# A nanobody on a mycobacterial AAA family ATPase

The surface covered by this nanobody, on an AAA family ATPase from Mycobacterium, combined three helical stretches with neighbouring strands and loops. All structures were computed, and each effect came from comparing predicted interfaces, with nothing measured.

Target: MTVYVVTGPPAAGKSTWVREHAQPGDITIDYDTLVQALSPDQPSDPVEQSPYVVMAAQAARDAAFNESADAAMADVYLMHAMPDRHALNRYRKHGCQIITIDPGYDECMRRAQDQRTPRQAAIVDDWYRRRGLVM

Starting nanobody: DVQLQASGGGSVQAGGSLRLSCVASQNIFRFIVLGWYRQVPGSQRERVALIIVKFIIYAGSVEGRFTISRDNAKNSIYLQMNNLKPEDSAVYYCRAMNLDDYWGQGTQVTVSS

Co-folded model of the target and the binder:
Amino acid sequence: MTVYVVTGPPAAGKSTWVREHAQPGDITIDYDTLVQALSPDQPSDPVEQSPYVVMAAQAARDAAFNESADAAMADVYLMHAMPDRHALNRYRKHGCQIITIDPGYDECMRRAQDQRTPRQAAIVDDWYRRRGLVM
Amino acid sequence: DVQLQASGGGSVQAGGSLRLSCVASQNIFRFIVLGWYRQVPGSQRERVALIIVKFIIYAGSVEGRFTISRDNAKNSIYLQMNNLKPEDSAVYYCRAMNLDDYWGQGTQVTVSS
């Protein structure tokens, strides 16, 4: 059993990568899935989501990771776009394999702009800036 | 491809009980969200009860009356509905989610006064 933490900006193709690598019976954990399950009418940008829904979805993601990371029978794919240092330390302590999906700034920005969500484009820009890949 | 088959609906008088079942074509252990939703014609589907890993959440209108459960060995999700009210009348849909989102075909619940 391996735990993969799949990182990358919005529109990078994290979901596609997971679908192509996960086997039947593997576990996938995704914040957006949890938000949609909790409250289907929420906006896609967490800043615009109800604070209660954000907190519950994050807690559910963490709970799902903790319960699944010790499972003996399946691989786990956790999608976490931009984990902070504490989250990365926790993932490494559990022996997770970190996978970064990065098709490049221009491609992610183009995809984010095609979706016509200015905040998603800002998140793409922030992701690359924080990693020192653009100014 | 996952198929969900919901059953157990029917007609009952107010105060009665029903037990809904949802059988999945694959192991339900792999889904981090399992749940029941309901829909009255002309309205959006609304959340009734969810299991998120060990976390159980109910709509306020059904808390204390409905109980969601799962049986991994039978690949089944259940909704025990007690003290039914006319406003509980709806089509009930089971749902299983991971990266992908699967819905059952629905089962009608009708509660008469």

Numbering is sequential along each chain, not by an antibody scheme. Changed residues belong to the binder, and the residues they touch belong to the target. Each candidate was built on, and compared with, the best design so far, called the working design.

## CDR3 and the loops beside it

The first candidate was I57L/N98K/L99F. Ile57 in CDR2 grazed Leu38. In CDR3, Asn98 hydrogen-bonded through its backbone to Thr33, while Leu99 lay against Ser15, Val18, Arg19, Thr28 and Met79. Predicted affinity fell sharply, and no reliable pose emerged. Phenylalanine may have overfilled the leucine's niche, though the changes were not tested separately.

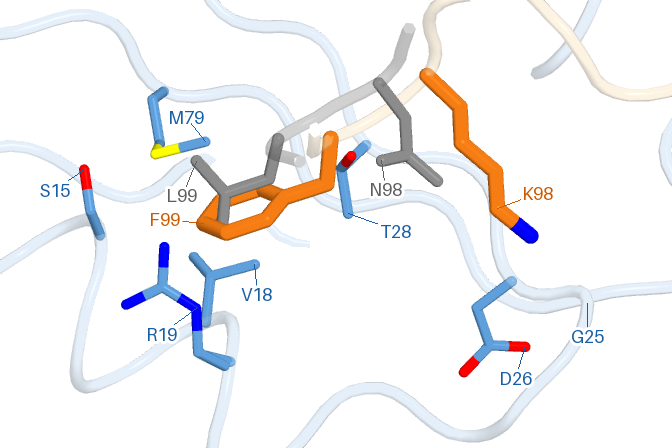
L99F and N98K near target Val18, Arg19 and Thr28, with old side chains gray, new ones orange and target residues blue. Only one of the repeated predictions is pictured each time, with dashes for its possible hydrogen bonds; some don't hold up in repeat predictions, and the text doesn't count them.

F29S/M97L/N98D replaced Asn98 together with Phe29, which brushed Ile27 from CDR1, and Met97, which rested on Thr33 and Ala37. The predicted effect was strongly negative. The binder's placement became uncertain, leaving no contacts to explain the loss.

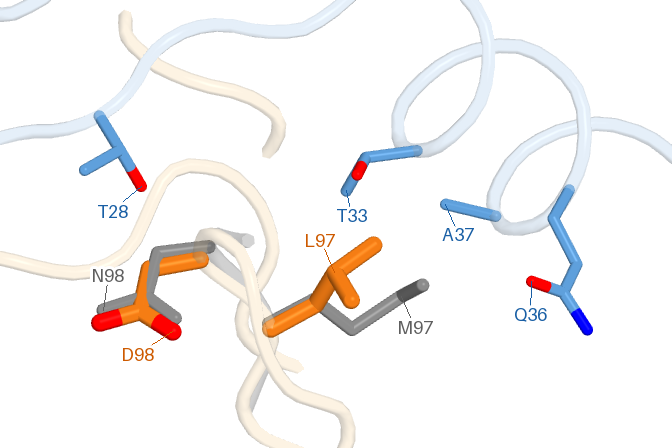
M97L and N98D, overlaid on the earlier pose, near target Thr33 and Ala37.

## CDR1, CDR2 and the target's central helix

In F29T/V53L, the lightly engaged Phe29 changed along with CDR2's Val53, which sat against Ala64 and Glu67. This was predicted to be beneficial and became the working design. Thr29 had no lasting contact, while Leu53 touched Ile27 and Ala64. The longer side chain plausibly bridged strand and helix better. Nearby contacts shifted too, with the binder's Ile52 moving from Leu38 to Leu34 and its Met97 gaining Gln36.

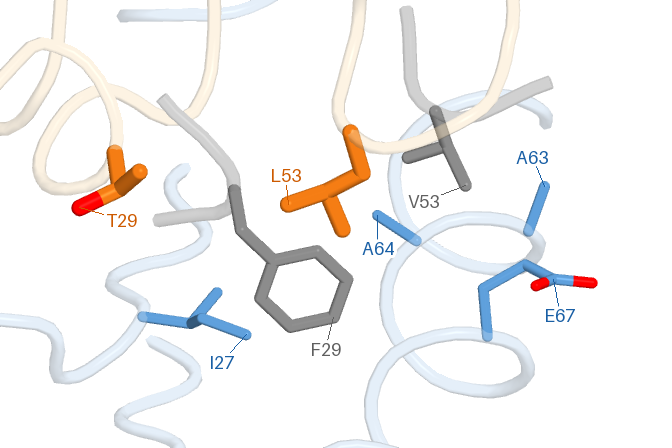
V53L and F29T with target Ile27, Ala64 and Glu67.

R30I/I32F/R95I altered Arg30, which skimmed Asp26; Ile32, which packed against Ile29; and CDR3's Arg95, which hydrogen-bonded to the backbone of Gln36. By the model, this candidate was far less likely to bind. It had no dependable pose. Isoleucine's side chain cannot donate arginine's hydrogen bond, one possible cause.

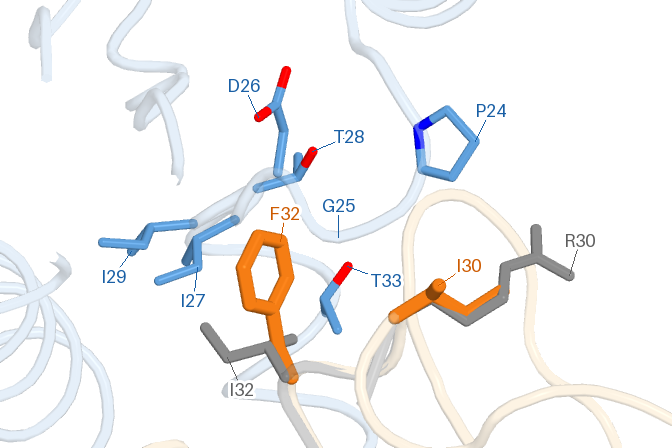
I32F and R30I, overlaid on the earlier pose, near target Asp26 and Ile29.

L50F/R95I paired the same Arg95 change with one at CDR2's Leu50, which covered Ala37 and Leu38. Predicted affinity was much lower, and the complex was left unresolved. Crowding by the ring or the missing hydrogen bond could have been responsible.

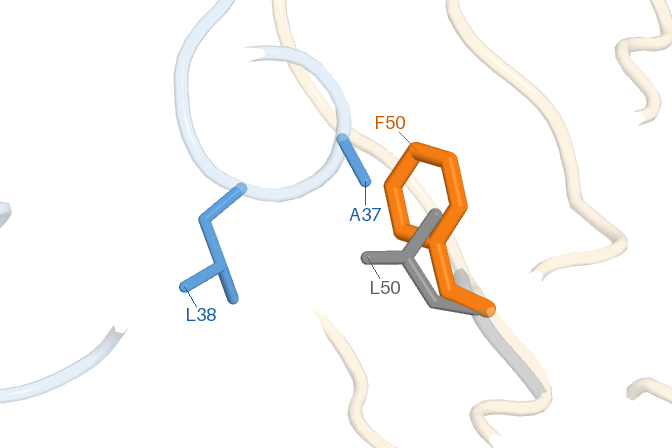
L50F, overlaid on the earlier pose, beside target Ala37 and Leu38.

Next came I32H/M97Q, at the residues touching Ile29 and the helical patch of Thr33, Gln36 and Ala37. It was predicted to be highly deleterious, with no convincing placement. Both changes put polar groups against largely nonpolar surface, where shedding water probably brought little return.

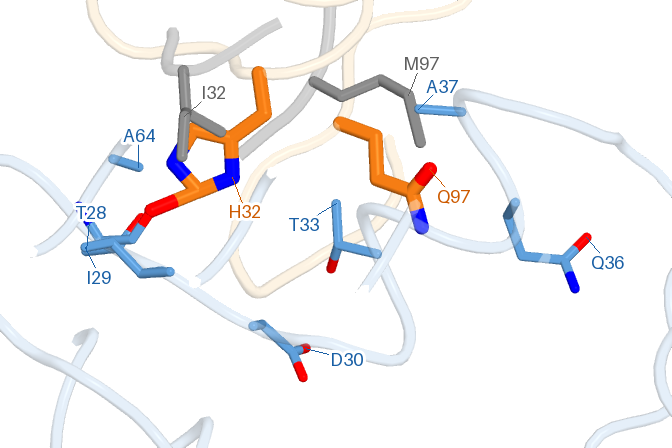
I32H and M97Q near target Ile29, Thr33 and Ala37.

F55I/R95F exchanged CDR2's Phe55, which lay on Ala63 and Glu67, and the arginine bonded to Gln36. Predicted affinity dropped steeply. No trustworthy pose remained, and the loss of Arg95 again obscured the other change's role.

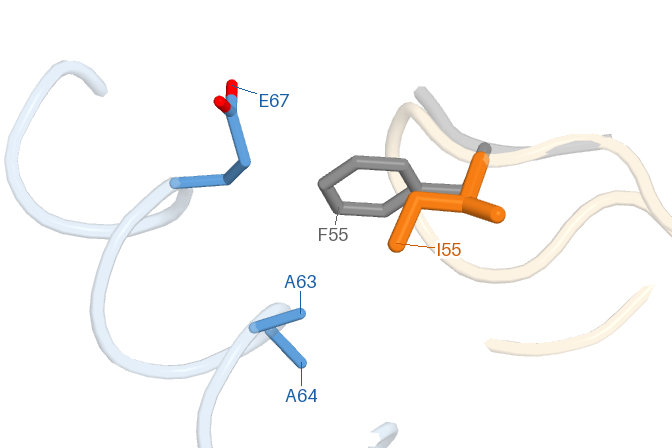
F55I, overlaid on the earlier pose, near target Ala63 and Glu67.

L50I/F55L revisited Leu50, over Ala37 and Leu38, and Phe55, over Ala63 and Glu67. Predicted affinity rose, and both changes were carried forward. Ile50 kept the same partners, whereas Leu55 made no persistent contact. The contacts did not explain the gain, but the ring at 55 appeared dispensable.

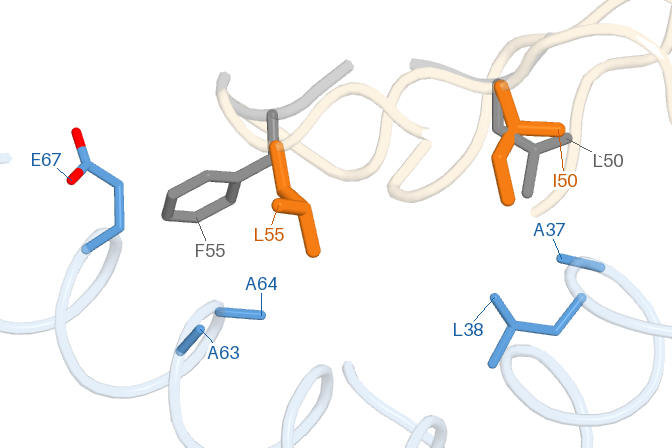
L50I and F55L with target Ala37, Leu38, Ala63 and Glu67.

In CDR1, R30N/V33T changed Arg30, just in reach of Gly25 and Asp26, and Val33, which rested on Ala37. The predicted effect was markedly negative. The binder adopted a different pose, with Asn30 lacking a steady partner and its new Thr33 hydrogen-bonding to the target's Gln58. Threonine resembles valine in shape, so its hydroxyl may have disfavoured the original nonpolar contact.

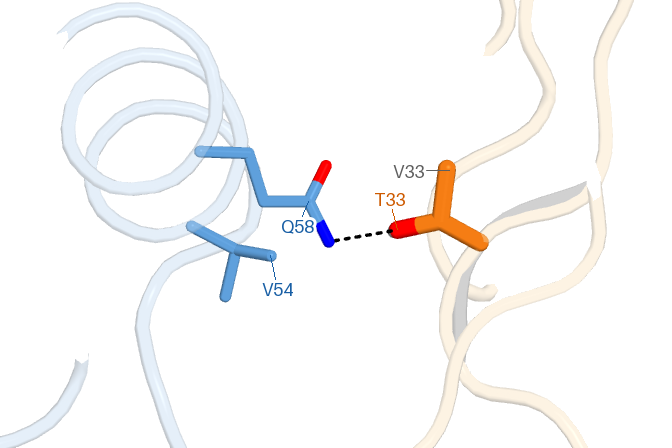
V33T near target Val54 and Gln58, with the old binder laid onto the new pose.

I32V/R95I shortened the residue against Ile29 and removed the arginine at Gln36. The model made binding much less likely and settled on no clear pose. Thinner packing may have compounded the lost hydrogen bond.

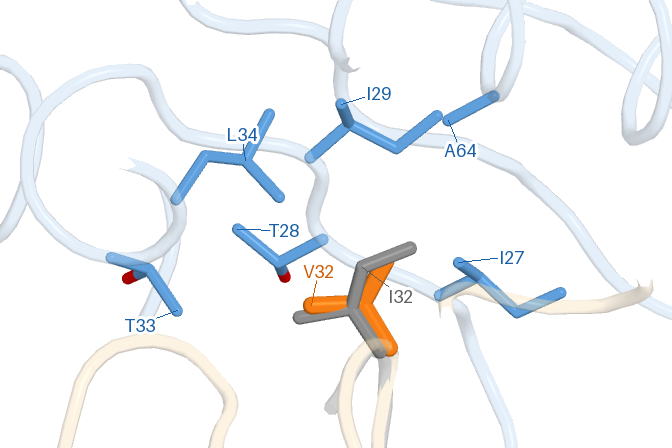
I32V near target Ile29 and Leu34.

L53F/R95K enlarged Leu53, then resting on Ala64, and kept a positive charge at the position bonded to Gln36. Predicted affinity was far lower. Phe53 reached Ile27, Glu67 and Ser68, but Lys95 only grazed Gln36. Charge alone may not replace arginine's reach and bonding geometry, although the ring could also have been at fault.

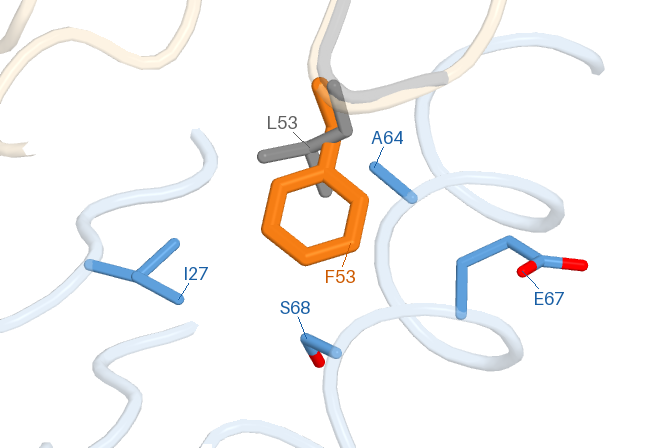
L53F with target Ile27, Ala64, Glu67 and Ser68.

## The CDR3 niche and the polar contacts

M97Y/L99P changed Met97, on the Thr33–Ala37 patch, and Leu99, which now also touched Asp30 and made its backbone hydrogen bond to Arg19. The pair was predicted to be severely deleterious, and no credible complex formed. Proline restricts the backbone and lacks an amide hydrogen, so it may have distorted the loop, while tyrosine added bulk.

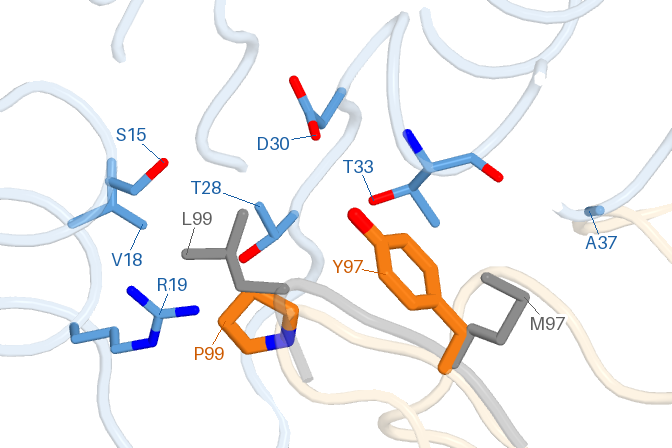
L99P and M97Y, overlaid on the earlier pose, near target Val18, Arg19 and Thr33.

K54D/L99M combined a change in the Leu99 niche with one at CDR2's Lys54, which formed a salt bridge with Glu67. Predicted affinity fell a long way, and the pose was indeterminate. Aspartate facing glutamate would be expected to turn attraction into repulsion, though methionine's share was unknown.

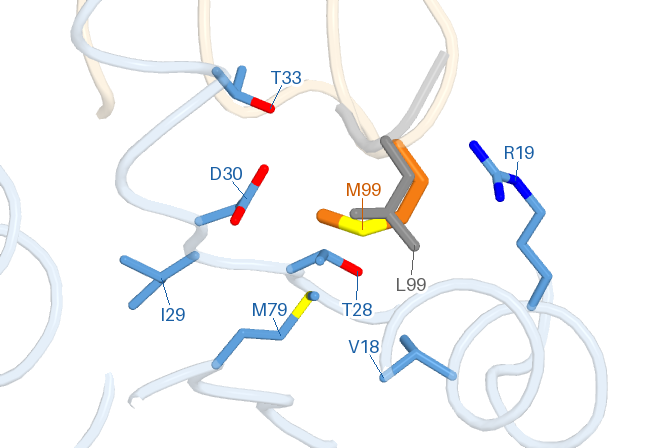
L99M, overlaid on the earlier pose, near target Val18, Arg19 and Thr28.

V33I/R95L lengthened the valine on Ala37 and replaced the arginine bonded to Gln36. The predicted effect was heavily negative. Ile33 spread across the target's Thr33, Leu34 and Ala37, but Leu95 had no stable partner and the binder's Met97 lost Ala37. The wider packing apparently did not offset these losses.

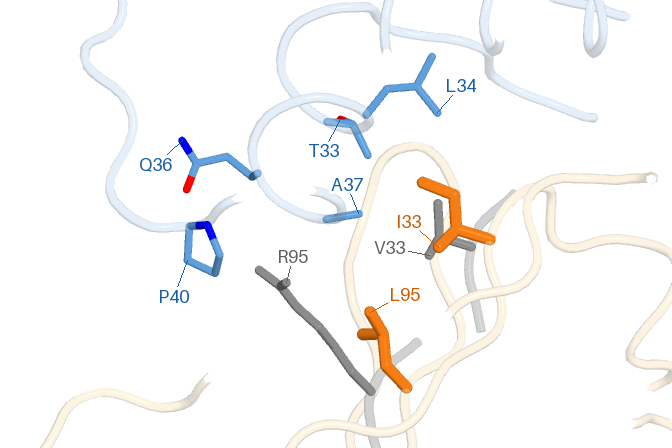
V33I and R95L with target Thr33, Leu34, Gln36 and Ala37.

K54R/M97L/L99E altered the lysine paired with Glu67, the methionine on the central helix and the leucine beside Val18. This candidate was far less likely to bind, by the model, and could not be placed reliably. Arginine preserved the charge, but glutamate in a partly nonpolar niche was probably costly, even with Arg19 nearby.

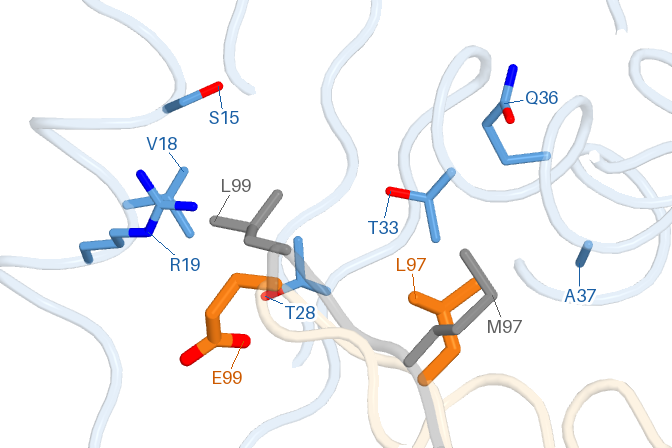
L99E and M97L near target Val18, Arg19, Thr33 and Ala37.

## The nonpolar strip from Ile29 to Leu38

I32A/I50L trimmed Ile32, against Ile29, and returned Ile50, over Ala37 and Leu38, to leucine. Predicted affinity was lower. Leu50 kept both partners and the binder's Leu53 gained Ile29, but Ala32 merely brushed Ile27 and Thr28. Alanine was probably too short to fill the space.

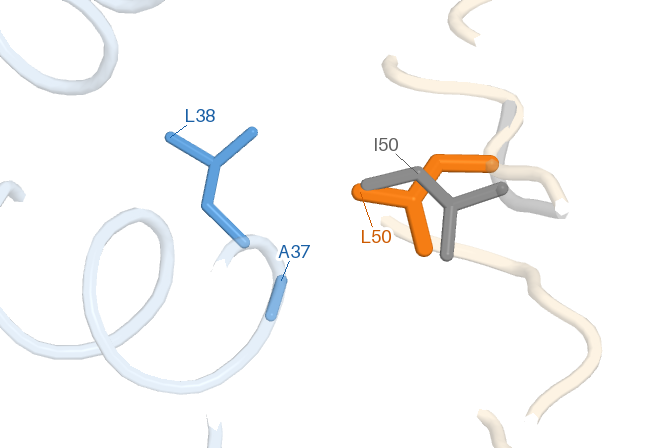
I50L beside target Ala37 and Leu38.

R30P/I32L/I50L changed the same two residues, along with Arg30 at the edge of Gly25 and Asp26. The predicted effect was positive, and this became the working design. Pro30 settled on Gly25, Leu32 spanned Ile29, Thr33 and Leu34, and Leu50 held its contacts, although Leu99 lost Met79. Since the preceding candidate shared I50L, the difference between them lay at 30 and 32. Leucine likely filled the strip better, and proline may have stiffened CDR1.

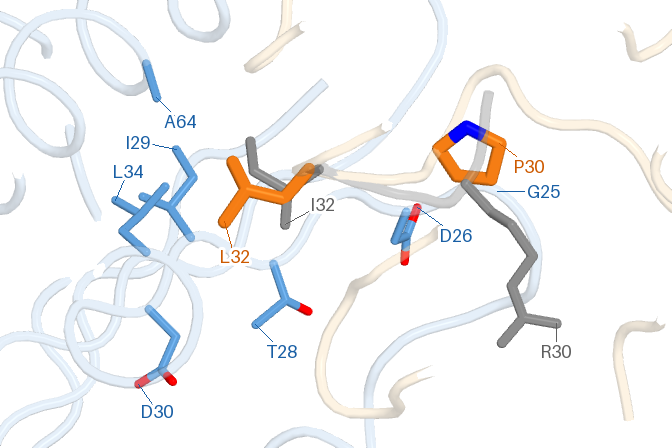
I32L and R30P with target Gly25, Ile29 and Leu34.

## The interface as a whole

That candidate was the best overall, carrying F29T/R30P/I32L/V53L/F55L relative to the start. Its predicted affinity was far higher than the starting design's, and its interface was confidently modelled.

Final nanobody: DVQLQASGGGSVQAGGSLRLSCVASQNITPFLVLGWYRQVPGSQRERVALIILKLIIYAGSVEGRFTISRDNAKNSIYLQMNNLKPEDSAVYYCRAMNLDDYWGQGTQVTVSS

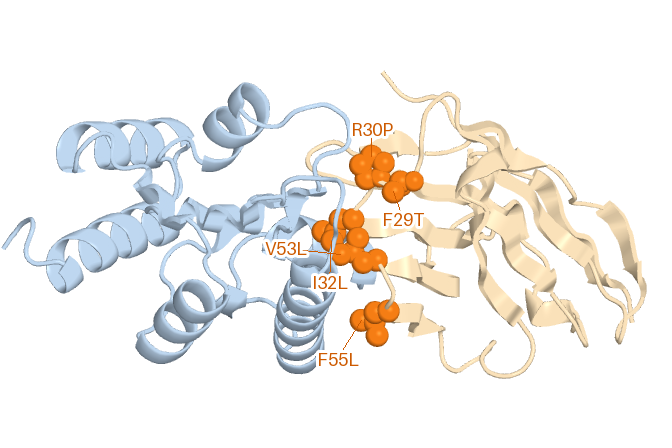
The final complex, with the target pale blue, the binder pale orange and side chains that differ from the start as orange spheres.

The predictions favoured medium-sized nonpolar side chains across this surface: leucine at binder position 32 against Ile29 and Leu34, at 53 against Ile27 and Ala64, and at 99 beside Val18. The target's central helix was covered by the binder's Val33, Ile52, Met97 and leucine or isoleucine at 50. At the rim, Thr29, Pro30 and Leu55 were accommodated.

The favoured designs also kept their polar anchors. The binder's Lys54 and Asp100 formed salt bridges with the target's Glu67 and Arg19. Its Arg95 and framework residues Tyr37 and Arg47 bonded to the backbone of the target's Gln36, Ala37 and Leu38, while its Asn98 and Leu99 contributed backbone hydrogen bonds.

Because changes always came in groups, single-residue lessons remained inferences. With that caution, the predictions favoured leaving Arg95, Met97, Asn98 and Leu99 intact and keeping a positive charge at 54. They argued against new aromatic rings or polar groups at the nonpolar contacts, and against shrinking position 32.